The target is a fimbrial protein from Pseudomonas.

Target sequence: MKALLCTALILVSAYSHGQEITIDEVSAPRTIRLVNHDSAASYFRVKFADLPRTLSAAPMKLEQLSWNATRYPYANVTEQLEVCYYPYGEGRGQVKICDDALPGAAGTSSKFNSLRFGHESTVQIIHKIQGDRQTISPAGNDMISLRIAYQ

Starting minibinder sequence: HSKMSPEAFIEELKRDFEESEEEQLKIIDAKGLVGEEGIYQAIDAVFAALVGYAREKGVDVDEDFLYELYSEVKRQIKRLAKKVKERRARR

Predicted complex (target, then binder):
């Protein structure tokens, strides 16, 4: 397999992305026992088992990220939403790309277009909450849609 | 043909990375695969090629094998890219 390793390195820039699939994922942020301010996140980590077998053998690219975010529907609560993408996975010093979004709304952002997608790639939807002491739960789920190009 | 075990495949891979190290360093250096984007392009390309090869050798390619294989490829390519960076710094 020595020649295979060298050949794969030589061909790094030469593969094509002629095919596309959409992957939908669902997660929910936690119930918050709010004191003054807090945050809760939904994490979306696509595993090899969640991909078609042929897709797991091909380099991939995220063409578009879109979402449909829930909200915390409570009086005297101010809510802000941030969507972050980790093309190389979470960890200290890893690339993190974020954009602001509206809670309880669908959205997309060109900031996430044409980035690497692969093992360890992660989407995070962050609900930032301010308000009086109370227990709050989300109205539903956070949802994402990943449009993936591959060979 | 007899099928190759997942463990034997990973063991051969580790050996072949070591035995072809200088050739790989030359390619990584020539293509400039030393930044984060380039390193992951190399990881993903080598991983894809190895999954195909493992299937040809009759390896049982399940989720556990894919995670182990990806982890090993990531470790090796990052190690080689670091060596290229160090060599560039001395020149």
């Amino acid at each position: 397999m020595k020649a295979l390793l060298c050949t794969a390195l030589i061909l790094v820039s030469a593969y094509s992305h002629g095919q596309e699939i959409t992957i939908d994922e669902v997660s929910a942020p936690r119930t918050i026992r709010l004191v003054n301010h807090d945050s809760a996140a939904s994490y979306f980590r696509v595993k090899f088992a969640d991909l078609p077998r042929t897709l797991s053998a091909a380099p991939m690219k995220l063409e578009q990220l879109s979402w449909n975010a829930t909200r915390y529907p409570y009086a005297n609560v101010t809510e802000q939403l941030e969507v972050c993408y980790y093309p190389y996975g979470e960890g200290r010093g890893q690339v993190k790309i974020c954009d602001d979004a509206l809670p309880g709304a669908a959205g997309t952002s060109s900031k996430f277009n044409s980035l690497r997608f692969g093992h360890e790639s992660t989407v995070q939807i962050i609900h930032k909450i301010q308000g009086d002491r109370q227990t709050i739960s989300p109205a539903g789920n956070d949802m994402i849609s990943l449009r993936i190009a591959y060979q | 043909h007899s099928k190759m075990s997942p463990e034997a495949f990973i063991e051969e891979l580790k050996r072949d990375f070591e035995e072809s190290e200088e050739e790989q360093l030359k390619i990584i250096d020539a293509k400039g695969l030393v930044g984060e984007e380039g390193i992951y392009q190399a990881i993903d390309a080598v991983f894809a090629a190895l999954v195909g090869y493992a299937r040809e050798k009759g390896v049982d390619v399940d989720e556990d094998f894919l995670y182990e294989l990806y982890s090993e490829v990531k470790r090796q390519i990052k190690r080689l890219a670091k060596k290229v960076k160090e060599r560039r710094a001395r020149r």

All the structures and outcomes here are computed, from predicted complexes assessed where the two proteins meet, and none is measured.

The first mutant, Y40D, is far less likely to bind than the starting design, by the model. Y40, in the binder's second helix, lies against the target's Y88 and R116, and with aspartate there the complex can no longer be placed reliably. A short, charged side chain probably cannot replace the broad surface of the ring, even near an arginine.

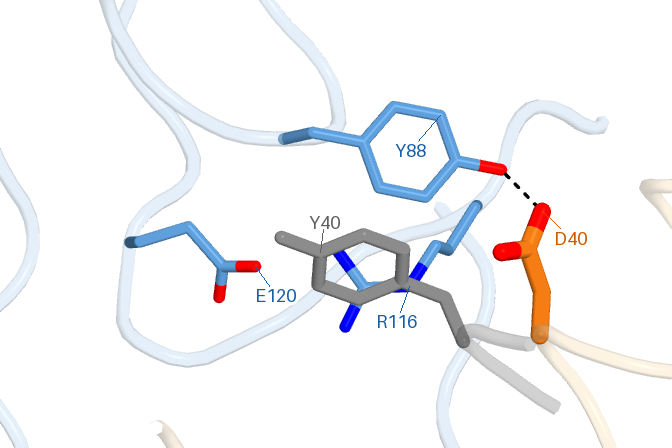
Y40D beside the target's Y88, R116 and E120, with the old side chain in gray, the new one in orange and target residues in blue. Each close-up shows one of several predicted models, with close polar atoms joined by dashes; the text goes by what most predictions agree on, which may be fewer bonds.

K74V, in the third helix, is predicted to bind about as well as the start, which remains the current lead. The lysine forms a salt bridge with the target's E120. Valine only grazes that glutamate, while the binder's Y70 comes to rest against it. The salt bridge appears dispensable here.

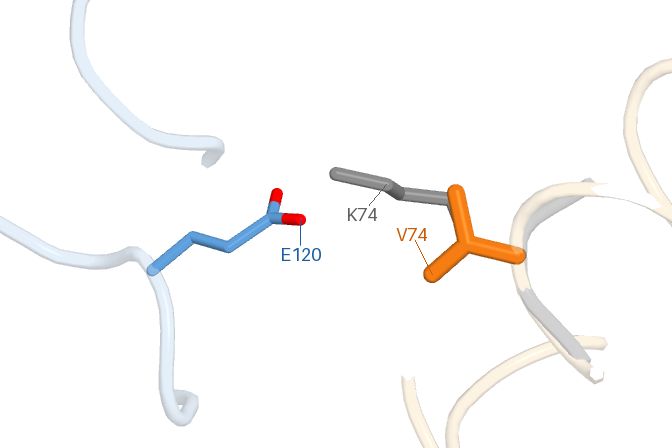
K74V and the target's E120.

Q24W is expected to be a weaker binder. In the first helix, glutamine touches the target's L9, and tryptophan reaches L5 as well. But the binder's F17 and I28 lose their contacts with those leucines, and its D16 loses a hydrogen bond to the backbone of target M1. The bulky ring may be displacing its neighbors.

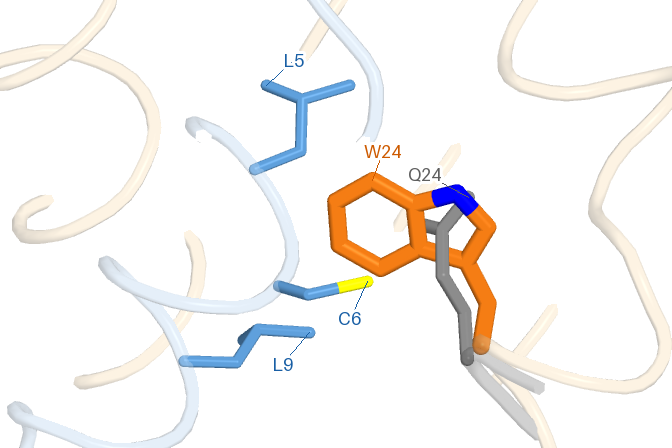
Q24W with the target's L5, C6 and L9.

R55Q leaves predicted binding about the same. This second-helix arginine hydrogen-bonds to the backbone of the target's R53, but also brings two positive charges together. Glutamine gives up both interactions, and the binder's V61 backbone finds a hydrogen bond to R53. The gains and losses may cancel, and R55 stays.

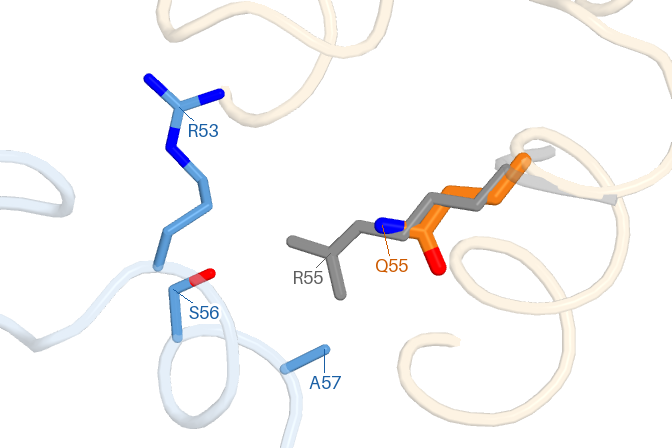
R55Q near the target's R53, S56 and A57.

K74I is predicted to bind more weakly. As with valine, the salt bridge to the target's E120 disappears and the binder's Y70 moves against that residue, though isoleucine keeps no lasting contact of its own. Since valine is tolerated, the missing charge alone cannot account for the drop, and the contacts offer no clear explanation.

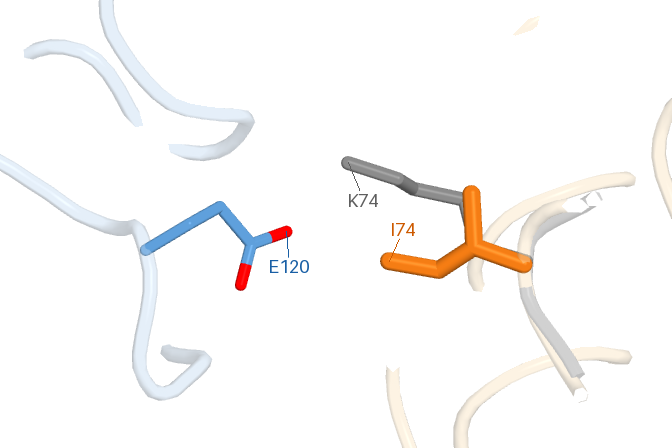
K74I and the target's E120.

The mutant combining E19A, I27A, E63A and K74P is predicted to bind worse. Salt bridges to the target's K2 and E120 vanish, and position 63 drifts from target A49. I27 covers the target's C6, L9 and I10, whereas alanine reaches only L9. Proline may also strain the third helix, but no single mutation can be blamed.

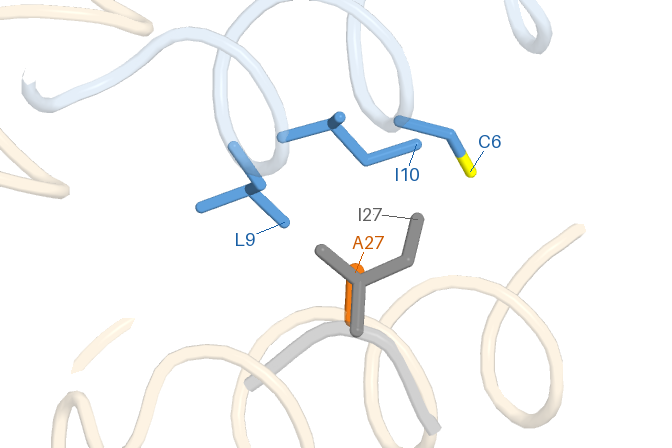
I27A with the target's C6, L9 and I10.

With Y67F, the model sees little change in binding. The third-helix tyrosine sits against the target's F48 and H119, while phenylalanine merely brushes H119. Close contact from this position seems optional, and the current lead keeps its tyrosine.

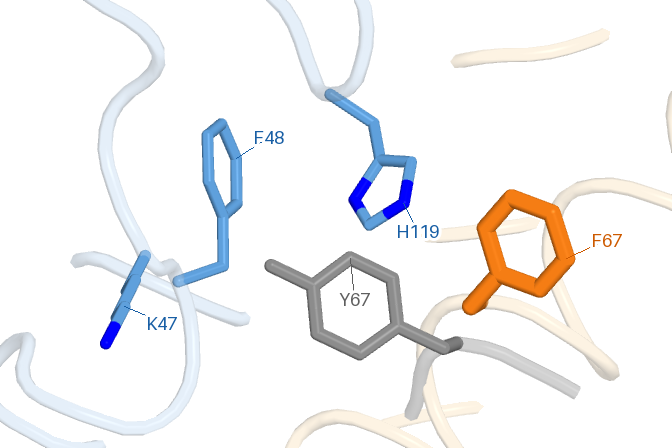
Y67F among the target's K47, F48 and H119.

Together, E12M, D16N, I27R and Q41P give what is expected to be a weaker binder. M12 still touches the target's M1, but N16 lacks the hydrogen bond to its backbone. R27 retains the target's C6 and lets go of L9 and I10, and P41 hardly reaches target V12. A charge beside hydrophobic residues and a proline within a helix are both plausible costs, though their effects cannot be separated.

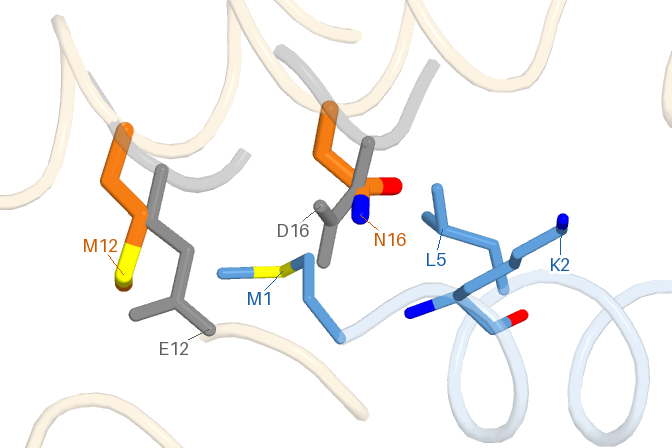
D16N and E12M near the target's M1, K2 and L5.

D44S is predicted to bind worse. The aspartate, in the second helix, forms a salt bridge with the target's R116. Serine loses it and only skims the target's S56 through P59. Nearby binder residues pick up contacts with target L55 and P59, apparently too little to make up for the charge pair.

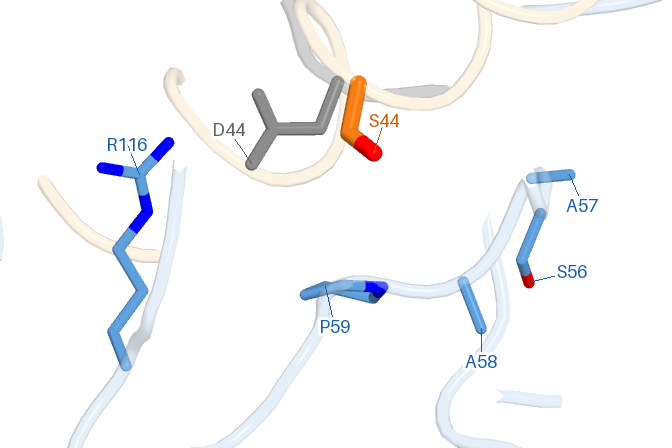
D44S with the target's S56, A57, A58, P59 and R116.

Predicted binding holds roughly steady with E19Y, which is not kept. The first-helix glutamate pairs with the target's K2, which tyrosine scarcely contacts. Meanwhile the binder's E63 gains a contact with target K47 and a hydrogen bond to the backbone of target A49. Either these compensate or the K2 salt bridge contributes little.

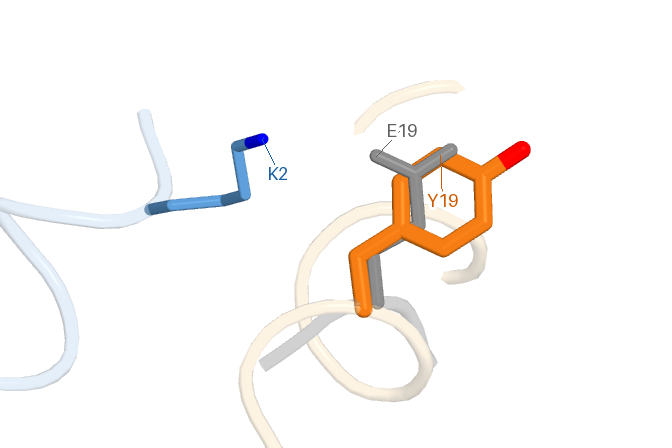
E19Y and the target's K2.

E36I is predicted to bind more tightly and becomes the current lead. Both glutamate and isoleucine lie against the target's Y88 from the second helix, so the partner is unchanged. The likely difference is chemical: a hydrophobic side chain suits an aromatic ring and avoids the cost of partly shielding a charge from water.

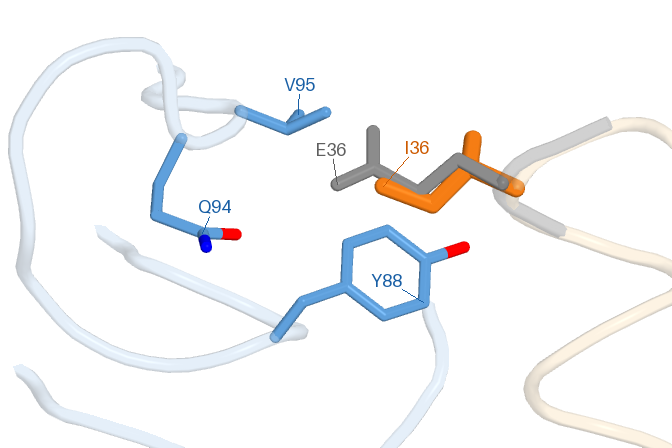
E36I beside the target's Y88, Q94 and V95.

Y67E, made on this new lead, is about equally likely to bind, by the model, and is left behind. Here the tyrosine only lightly touches the target's F48 and H119. Glutamate meets F48 and hydrogen-bonds to H119, while the binder's A48 loses target P59. Position 67 evidently accepts quite different chemistry.

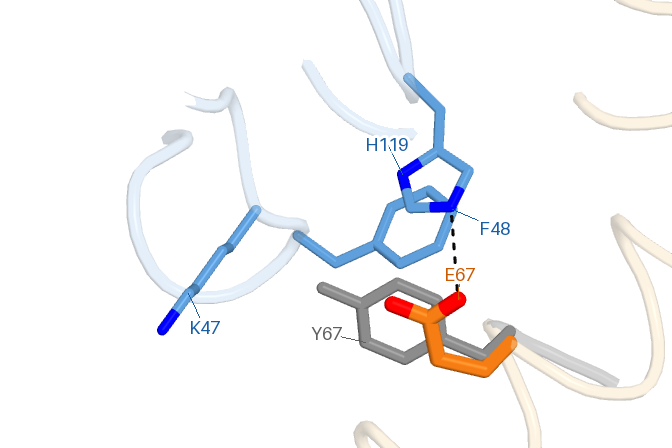
Y67E among the target's K47, F48 and H119.

A mutant carrying Y40L, L50H, L66Y and Y70F is far less likely to bind, by the model, and yields no trustworthy arrangement of the complex. In the current lead, Y40 meets the target's Y88 and R116, L50 meets its L5, and L66 and Y70 meet its F48. Y70 also hydrogen-bonds to R116, which phenylalanine's side chain cannot do. With so much altered, the cause stays unresolved.

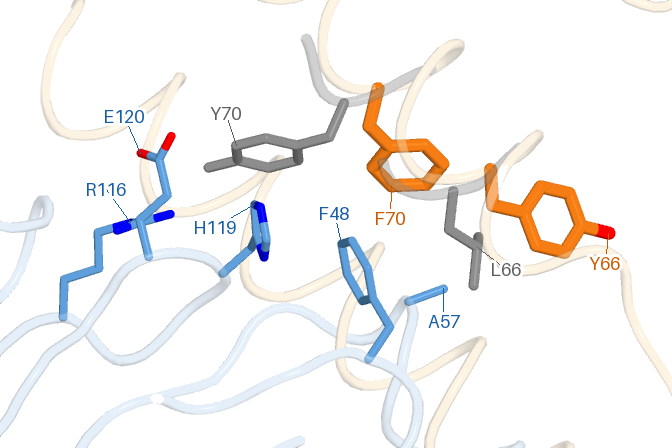
Y70F and L66Y, overlaid on the current lead's pose, with the target's F48, A57, R116, H119 and E120.

Q24L is expected to bind much like the current lead. Leucine extends the glutamine's contact with target L9 to L5 and C6, while the binder's S20 loses target K2. It seems to fit more comfortably than tryptophan, but brings no clear benefit and is not adopted on its own.

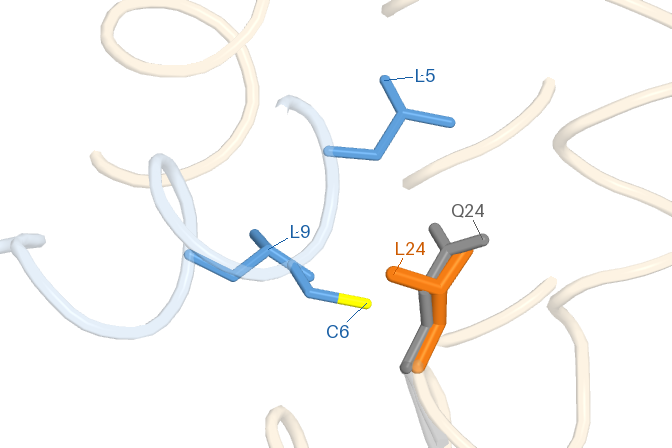
Q24L with the target's L5, C6 and L9.

Combining D16A, Q24L, Q41L and S71D gives a mutant expected to be a stronger binder, and all four pass into the current lead. A16 gives up the hydrogen bond to target M1 but still touches M1 and K2. L24 lies against the target's L5 and C6, and L41 against its P59, while the binder's A45 gains target V12 and Y15. D71 lands near the like-charged target E120, which looks unfavorable. Added hydrophobic contact may explain the gain, but no one mutation can take the credit.

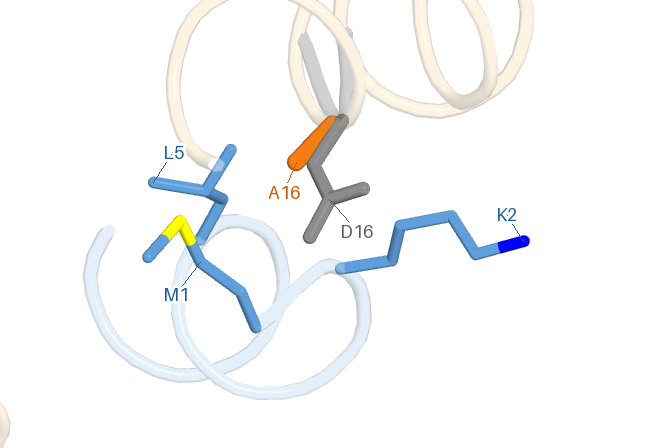
D16A near the target's M1, K2 and L5.

I36D is predicted to bind far worse. Isoleucine now nestles against the target's Y88 and V95, whereas aspartate has only a glancing contact with Y88, and the binder's A45 loses target Y15. With isoleucine also ahead of glutamate, this site appears to prefer a hydrophobic side chain to an acidic one.

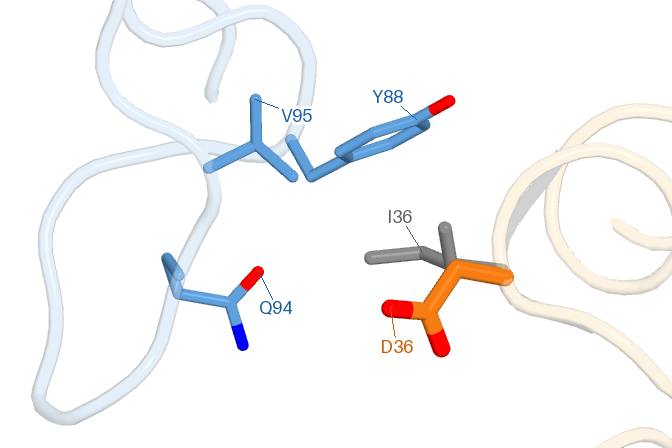
I36D beside the target's Y88, Q94 and V95.

The combination of A16Y, L24A, D44T and L50Y is expected to be a much weaker binder. T44 loses the salt bridge to target R116, and A24 retreats from the target's L5 and C6. The new tyrosines touch the target's M1, L4 and L5, but the binder's L13 loses M1 and L5, and its E19 no longer pairs with target K2. Crowding and the lost charge pairs could both contribute.

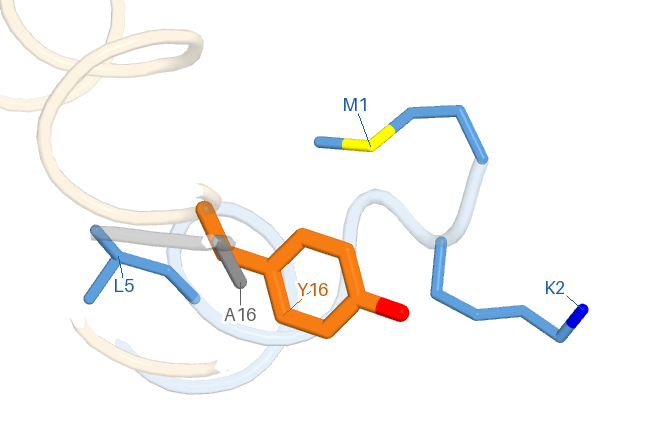
A16Y near the target's M1, K2 and L5.

With E23T, D44F, F47V and L66V, the binder is far less likely to bind, by the model, which finds no dependable placement for it. E23 has only a faint contact with target C6, but D44 supplies the salt bridge to target R116, and F47 and L66 both rest on target F48. Removing that charge while shrinking both hydrophobic residues may undermine this whole region, though the mutations are not tested separately.

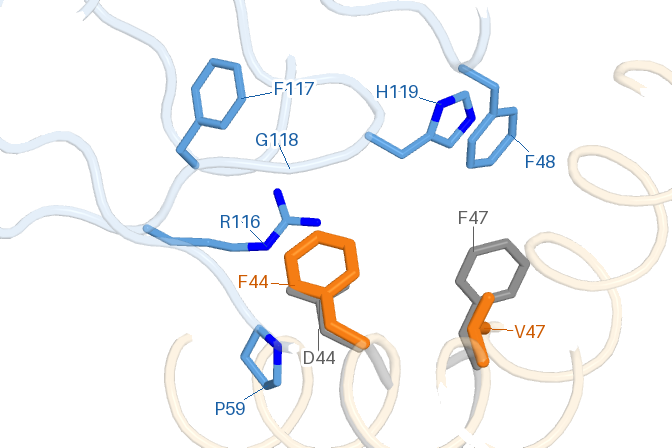
D44F and F47V, overlaid on the current lead's pose, with the target's F48, P59, R116, F117, G118 and H119.

The best design overall carries D16A, Q24L, E36I, Q41L and S71D. It is predicted to bind far better than the start, with a confidently modelled interface.

Final sequence: HSKMSPEAFIEELKRAFEESEEELLKIIDAKGLVGIEGIYLAIDAVFAALVGYAREKGVDVDEDFLYELYDEVKRQIKRLAKKVKERRARR

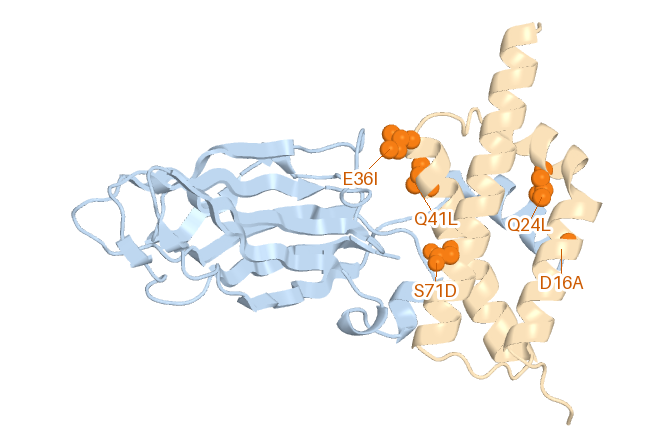
The whole final complex, with the target in pale blue, the binder in pale orange and the side chains that differ from the start as orange spheres.

For this target, the predictions most clearly favor three features of the binder's second helix: a hydrophobic residue at 36 against the target's Y88 and V95, the tyrosine at 40 against its Y88 and R116, and the aspartate at 44 paired with R116. They disfavor acidic residues at 36, aspartate at 40 and serine at 44.

Elsewhere, the favored design covers the target's N-terminal stretch, M1 through V12, with hydrophobic residues including L13, F17, L24, I27, I28 and L50, and meets target F48 with F47, L66 and Y70. Most of these are never changed alone, so their individual importance is less certain. Position 24 accepts glutamine or leucine, but tryptophan appears too large.

Positions 19, 55 and 67 show room for variation, and 74 tolerates valine though not isoleucine. A salt bridge is therefore not automatically valuable: those to the target's K2 and E120 can each be lost with little predicted cost, while the one to R116 looks worth preserving.